Side-chain swaps in a minibinder against a Nocardioides STAS domain protein

The target is a STAS domain-containing protein from Nocardioides.

Target sequence: MALVPFVCTYDEGMRTLTLSGDLDEVGAGRLRQQLAAAMVDRSGSLVLDLSAVGSLPSSAVGVIAAARADMRAHFNSLDLVATPGTVASAVLPRYGMSVHAADTRAADHA

Starting minibinder sequence: SDLGNAKTLEEAREAYKILFEIVKENPDDKKIQKKALETLAEAFKNLAKASKKDAEEFFESFADVAVLVLFQGAISDKEFKAFLKAAQEELKKN

Here is the predicted structure of the unmutated complex.
Amino acid sequence: MALVPFVCTYDEGMRTLTLSGDLDEVGAGRLRQQLAAAMVDRSGSLVLDLSAVGSLPSSAVGVIAAARADMRAHFNSLDLVATPGTVASAVLPRYGMSVHAADTRAADHA
Amino acid sequence: SDLGNAKTLEEAREAYKILFEIVKENPDDKKIQKKALETLAEAFKNLAKASKKDAEEFFESFADVAVLVLFQGAISDKEFKAFLKAAQEELKKN
Repeated sequence: MALVPFVCTYDEGMRTLTLSGDLDEVGAGRLRQQLAAAMVDRSGSLVLDLSAVGSLPSSAVGVIAAARADMRAHFNSLDLVATPGTVASAVLPRYGMSVHAADTRAADHA
Repeated sequence: SDLGNAKTLEEAREAYKILFEIVKENPDDKKIQKKALETLAEAFKNLAKASKKDAEEFFESFADVAVLVLFQGAISDKEFKAFLKAAQEELKKN
């Protein structure tokens, strides 16, 4: 069974880090570096979109938790987004970490 | 005073900042990390007694530190589940 390459793309204008593929230990390290880079200027909250992630190891959960904790320490948030039925939406709540459906932010009709 | 005696959201957030930094800066010291998490769990418990709404708001801050302590190897999976379950039970009282 072939692994899907991990890709991490940062949209500075939307302050959104979009992840795809199979996250492994190397990918968790890359995620940590990308989150640190996005957080360097303290300019506001970040979105982490996990909808396209195919695997999520405990080390990546640790990286996400550490980044969320650091954002909170600086009066910002790291918002976790995943489509229902995805790996992230199944895994992260087991660690007490809520995820928002991808449509929640777009579903604000008023 | 004792960081575990936080009874307002502001006191809990102050305890959080101090205890998170201890966990982050001491990744190889299992004893200090576990003590920090236990202290934060006590702060959560006291916050929940004072205000369920504030404790609900604080829950994910607590959970993130517990996950970090678990990932850094200072507690077992069984211990992590126990910390999380205890916090969830505090929210269900009343």

All structures and binding effects described here are predicted by computation, and none is measured at the bench.

Trial 1. F20->Y/E60->R/D64->S, on the starting design, which is the first baseline. Binder F20, in helix 1, rests against target A69 and D70. In binder helix 3, E60 and D64 form salt bridges with target R68 and R72, and E60 also hydrogen-bonds to target S98. The combination is predicted to be severely damaging, and no reliable complex emerges. Removing both acids and setting an arginine opposite the target's arginines probably turns attraction into repulsion, though the swaps cannot be separated.

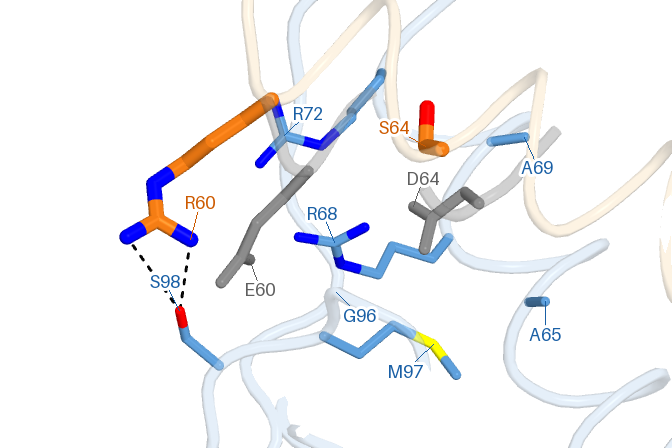
E60->R and D64->S near target R68, R72 and S98, with old side chains in gray, new ones in orange and target residues in blue. Only one of the repeated predictions is pictured each time, with dashes for its possible hydrogen bonds; the text counts only contacts that most of the models share.

Trial 2. E60->N. This binder glutamate pairs with target R68 and R72 and hydrogen-bonds to S98. The swap is predicted to be neutral and is not kept. N60 loses the salt bridges but lies against R68 and still bonds to S98, while binder S61 gains contact with R72. A compact polar residue seems adequate here, perhaps because binder D64 still supplies negative charge.

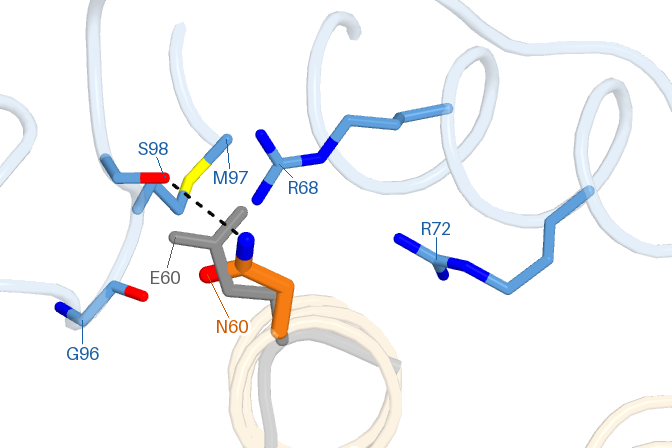
E60->N beside target R68, R72 and S98.

Trial 3. Y16->V/F20->Y/F59->H. Binder Y16, in helix 1, lies against target A69 and R72 and hydrogen-bonds to the A69 backbone. Binder F20 covers A69 and D70, and F59, in helix 3, touches target G96. Predicted affinity decreases, so the baseline stands. Y20 keeps its packing and adds a bond to the target A66 backbone, but neither V16 nor H59 holds a lasting contact. Those losses may outweigh the new bond.

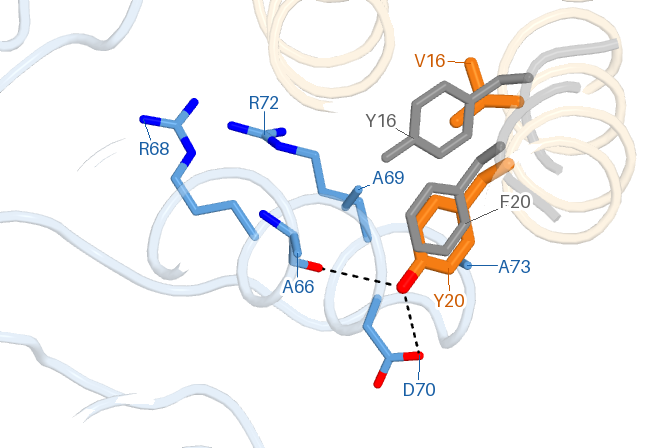
F20->Y and Y16->V facing target A66, A69, D70 and R72.

Trial 4. S61->R/F71->Y/L84->M. In binder helix 3, S61 grazes target R72 and F71 sits on target S58, S59 and G62. Binder L84, in helix 4, meets target Y95. The set is predicted to be highly deleterious and is dropped. With no dependable bound arrangement to inspect, the cause is uncertain. R61 could repel R72, or the added hydroxyl of Y71 could crowd the target helix.

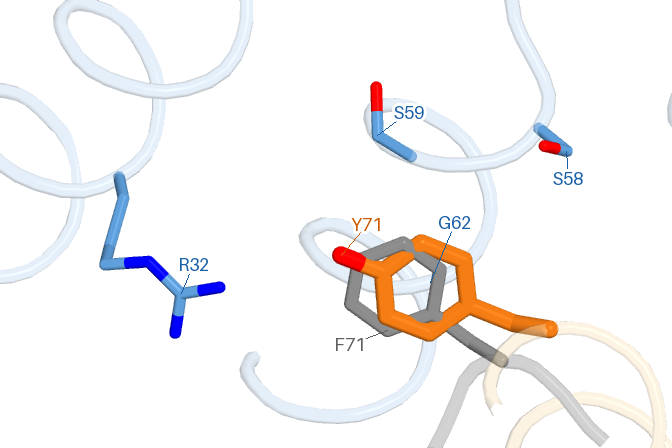
F71->Y near target S58, S59 and G62.

Trial 5. A63->I. This alanine in binder helix 3 touches G96, in a target loop. The modelled interaction gets much stronger, and the variant becomes the baseline. I63 still contacts G96, and the surroundings adjust. Binder Y16 and S61 engage target R72 more closely and E60 settles against R68, while the E60 bonds to S98 and the L84 contact with Y95 disappear. The larger hydrophobic side chain probably fills space beside the loop and changes how the helix sits.

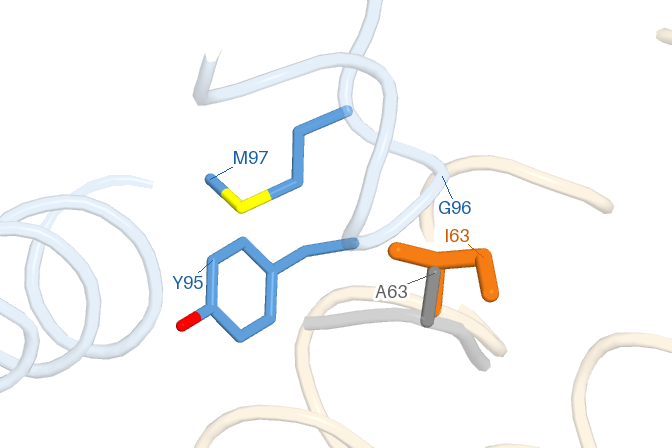
A63->I next to target Y95, G96 and M97.

Trial 6. Q33->N. The glutamine lies in binder helix 2 and has no regular contact with the target. Predicted affinity is essentially unchanged, and Q33 stays. The asparagine does not engage the target either, so shortening this amide appears to matter little.

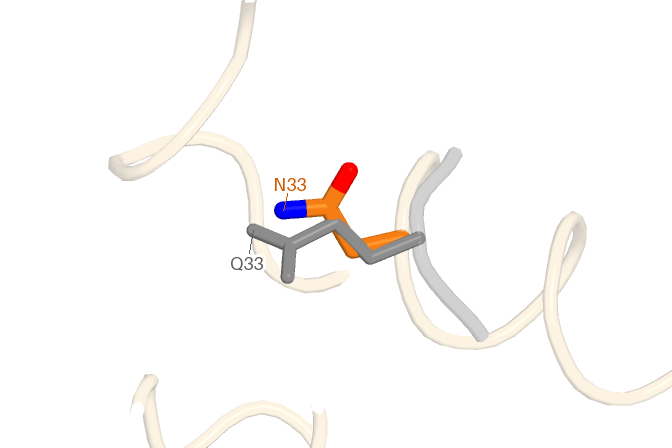
Q33->N, with no target residue close enough to be drawn.

Trial 7. E90->D. This glutamate in binder helix 4 makes no persistent contact with the target. The modelled interaction gets weaker, and the swap is set aside. D90 is also out of contact, so the interface offers no explanation. Aspartate generally suits helices less well than glutamate, which could affect the binder's own fold.

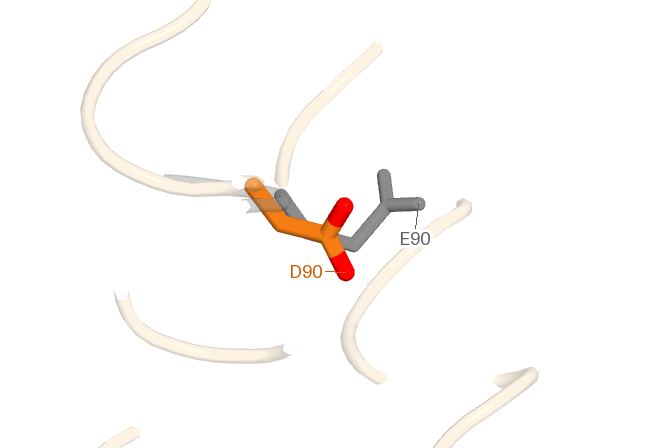
E90->D, with no target residue within drawing range.

Trial 8. Y16->Q/F20->L/F71->H. In the baseline, binder Y16 hydrogen-bonds to target A69 and R72, F20 covers A69, D70 and A73, and F71 spans S58, V61, G62 and Y95. Predicted affinity decreases sharply, and none of the swaps is kept. Q16 retains only the bond to the A69 backbone, and L20 no longer reaches A73. H71 bonds to the S58 backbone but gives up V61 and Y95. New contacts elsewhere, including binder R13 with target F75, apparently cannot offset the combined loss of packing.

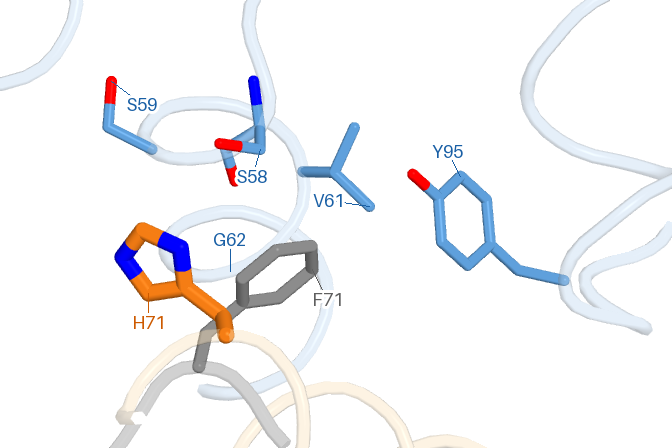
F71->H among target S58, V61, G62 and Y95.

Trial 9. F71->P. The binder phenylalanine lies across target S58, V61, G62 and Y95. This swap is predicted to be deleterious, leaving the baseline as it is. P71 touches only S58 and S59, while binder D64 and L68 gain contact with target A65 and A66. Lost ring packing may contribute, but so may the backbone, since proline lacks the amide hydrogen that a regular helix uses.

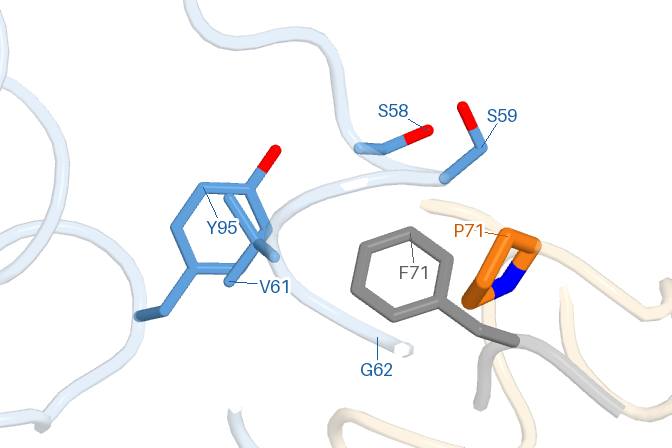
F71->P opposite target S58, S59 and G62.

Trial 10. Y16->K/F20->S/D64->M. Binder Y16 and F20 cover the target helix around A69, and binder D64 forms salt bridges with R68 and R72. The trio is predicted to be very damaging and is discarded. No trustworthy docking is found. Plausibly, the binder loses aromatic packing and charge pairing at once, while K16 brings positive charge toward target R72.

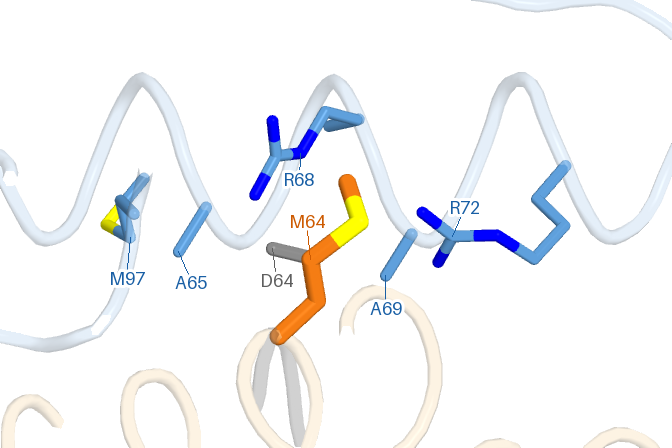
D64->M near target R68, A69 and R72, with the variant laid onto the earlier design's pose.

Trial 11. F20->Y. The binder ring rests on target A69, D70 and A73. The swap is predicted to be tolerated, with no clear gain, so F20 remains. Y20 preserves the packing and adds a hydrogen bond to D70, which may merely replace bonds to water. This suggests that Y20 is not the main problem in trials 1 and 3, although those use an earlier baseline.

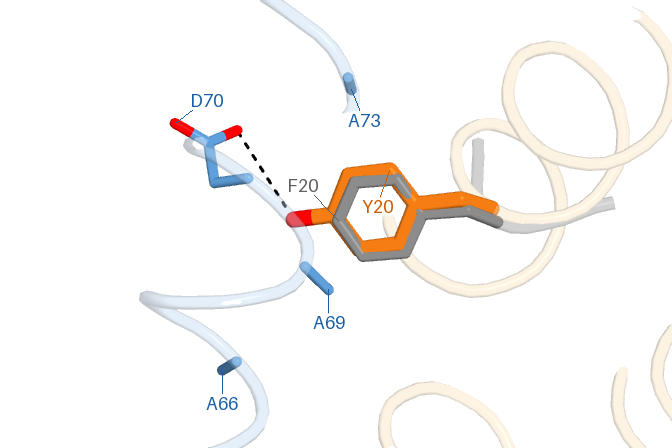
F20->Y against target A69, D70 and A73.

Trial 12. L70->A. This leucine in binder helix 3 leans on target Y95. The modelled interaction is about as strong as before, and the baseline keeps L70. The alanine makes no lasting target contact, and binder D64 loses touch with target A69. The leucine's contact seems dispensable here, possibly because other binder residues also surround Y95.

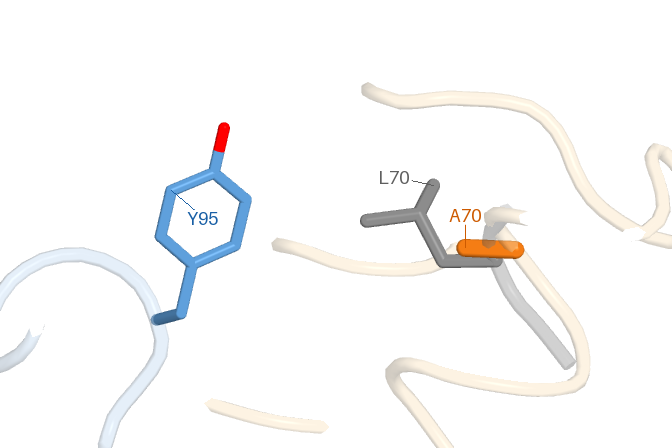
L70->A beside target Y95.

Trial 13. E21->K/F71->G/D77->E. Binder E21, in helix 1, and D77, in helix 4, have no stable target contacts, while F71 covers target S58, V61, G62 and Y95. Together the swaps are predicted to be beneficial, and all three enter the baseline. K21 stays out of contact, G71 only skims the target, and E77 hydrogen-bonds to Y95. Binder D64, L68 and L70 gain packing on target A65, A66 and S58 respectively, while Y16 leaves A69 and F20 leaves A73. Removing the ring may let helix 3 settle closer without proline's constraints, but no single swap can be credited.

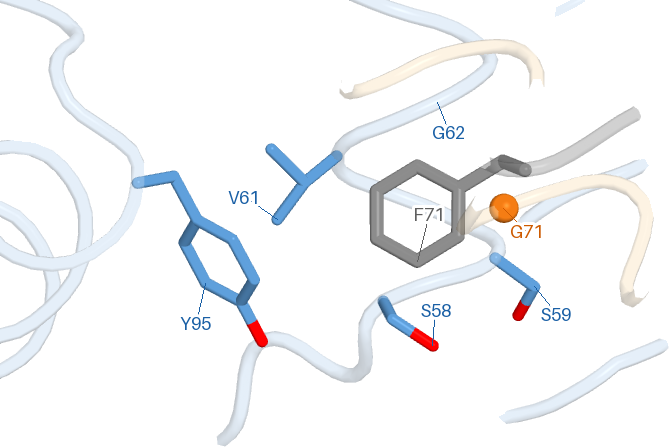
F71->G facing target S58, S59, G62 and Y95.

Trial 14. E60->Y. The binder glutamate lies against target R68 and forms salt bridges with R68 and R72. The modelled interaction gets far weaker, and E60 is retained. Y60 only brushes R72, and binder Y16 loses its hydrogen bond to that arginine. Because uncharged asparagine is tolerated in trial 2, charge loss may not be the whole cause. The bulky ring probably fits poorly where smaller polar groups can engage the arginines.

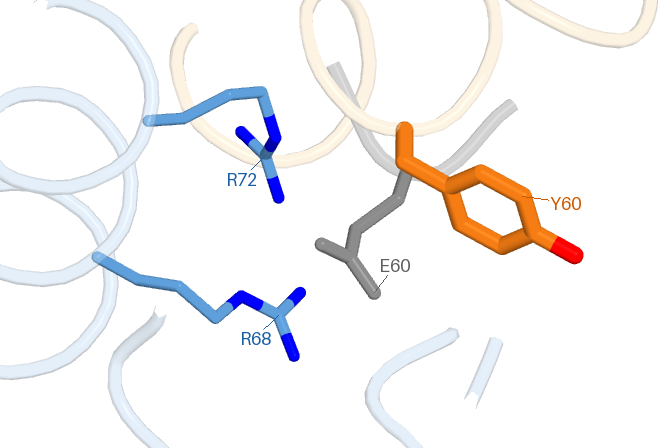
E60->Y in front of target R68 and R72.

Trial 15. E77->Q. Binder E77 hydrogen-bonds to target Y95. The change is predicted to be neutral and is not carried forward. Q77 makes only glancing contact with S58 and Y95, while binder V67 gains packing on Y95. Either that packing compensates, or the E77 bond accounts for little of the predicted gain in trial 13.

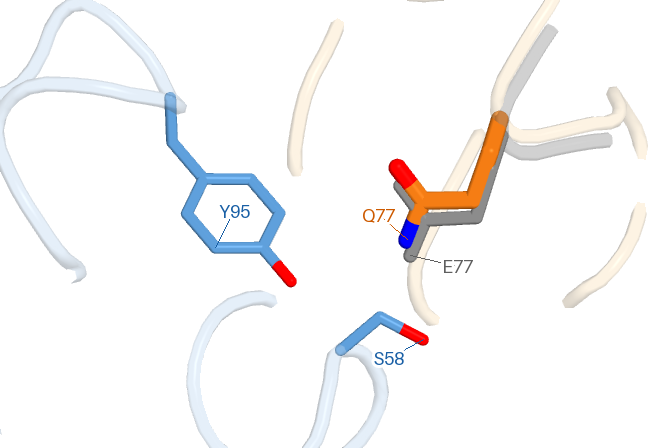
E77->Q near target S58 and Y95.

Trial 16. Y16->H. In the present baseline, this binder tyrosine hydrogen-bonds to target R72 but no longer rests on A69. Predicted affinity increases, and H16 joins the baseline. The histidine only lightly touches A69 and R72, so its own contacts do not explain the gain. Binder L68 now also meets target G62, hinting that the smaller ring allows helix 3 to seat better.

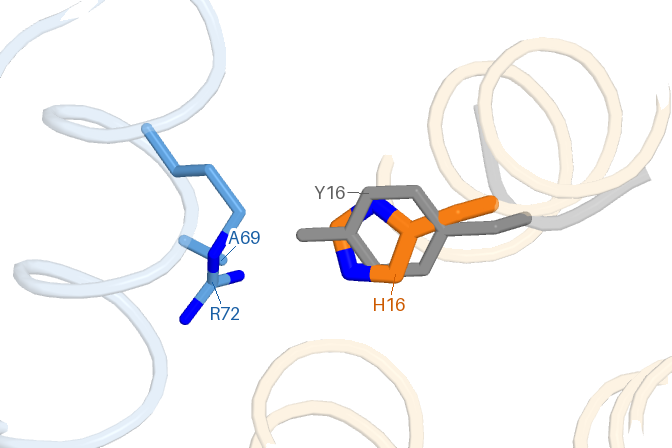
Y16->H alongside target A69 and R72.

Trial 17. G71->Q. The binder glycine is only just in contact with target S58, S59 and G62. The swap is predicted to be strongly deleterious, so G71 stays. Q71 presses on S59 and G62, and binder H16 and I63 gain contacts with R72 and G96. However, binder L68 loses G62, L70 loses S58 and E60 no longer packs against R72. A long side chain here likely props helix 3 out of its closer fit.

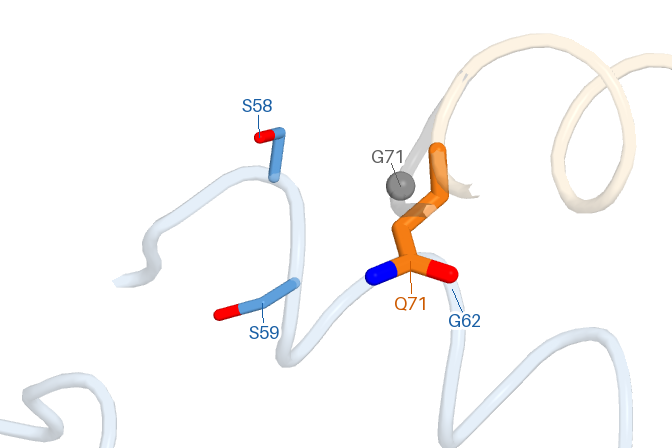
G71->Q against target S58, S59 and G62.

Trial 18. F20->Y/I63->A/D64->E. Binder F20 covers target A66, A69 and D70, and I63 lightly touches R68 and the stretch from Y95 to M97. Binder D64 lies on A65 and pairs with R68 and R72. Predicted affinity decreases steeply, no convincing complex forms, and the baseline is unchanged. Y20 alone is tolerated in trial 11, so suspicion falls on undoing the trial 5 swap and on lengthening the acid at 64. This trial cannot distinguish between them.

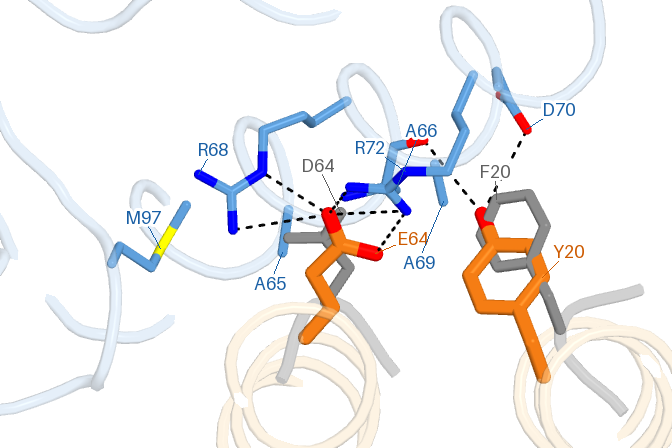
D64->E and F20->Y near target A65, R68, A69, D70 and R72.

The best design overall is the trial 16 baseline, which carries Y16->H/E21->K/A63->I/F71->G/D77->E. Its interface is modelled with confidence, and its predicted affinity is far higher than that of the start.

Final minibinder sequence: SDLGNAKTLEEAREAHKILFKIVKENPDDKKIQKKALETLAEAFKNLAKASKKDAEEFFESFIDVAVLVLGQGAISEKEFKAFLKAAQEELKKN

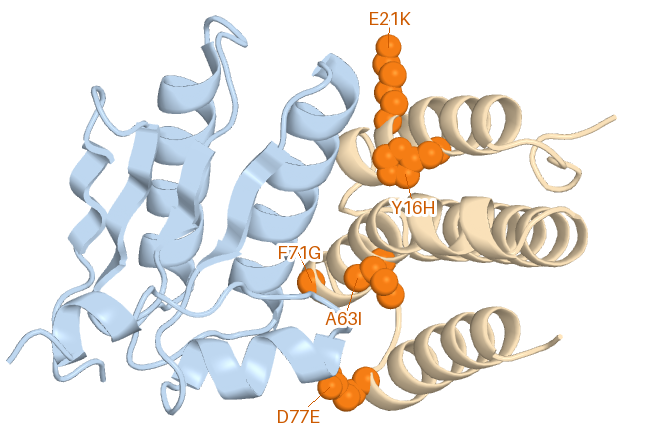
The whole final complex, with the target in pale blue, the binder in pale orange and side chains that differ from the start as orange spheres.

For this target, the predictions favor a binder that lays helix 3 closely along the target helix from S58 to R72, with acids facing R68 and R72. Binder E60 and D64 fill that role, supported by a hydrogen bond from S61 to R72. Asparagine can stand in at 60 in the starting design. Every variant that replaces D64 loses a reliable fit, although each also carries other swaps.

They also favor hydrophobic side chains along this surface. Isoleucine at binder 63, beside the target G96 loop, gives the largest predicted gain from a lone swap, despite its light final contacts. Binder V67 covers target V61, A65 and M97, L68 covers G62 and A66, and F80 and L84 meet Y95 and G96. These placements rest mainly on the modelled structure. Binder L70 touches S58 and Y95 but tolerates alanine on an earlier baseline.

In binder helix 1, the predictions favor an aromatic ring at 20 over target A69 and D70, and histidine over tyrosine at 16. K24 forms a salt bridge with D70 but is never varied. At binder 71, glycine is favored in the company of K21 and E77, apparently because it leaves room.

The predictions argue against glutamine or proline at binder 71, tyrosine at 60 and, for reasons the contacts do not reveal, aspartate at 90. More tentatively, they disfavor positive charge facing target R68 and R72, and giving up the aromatic rings at 16 and 20 together.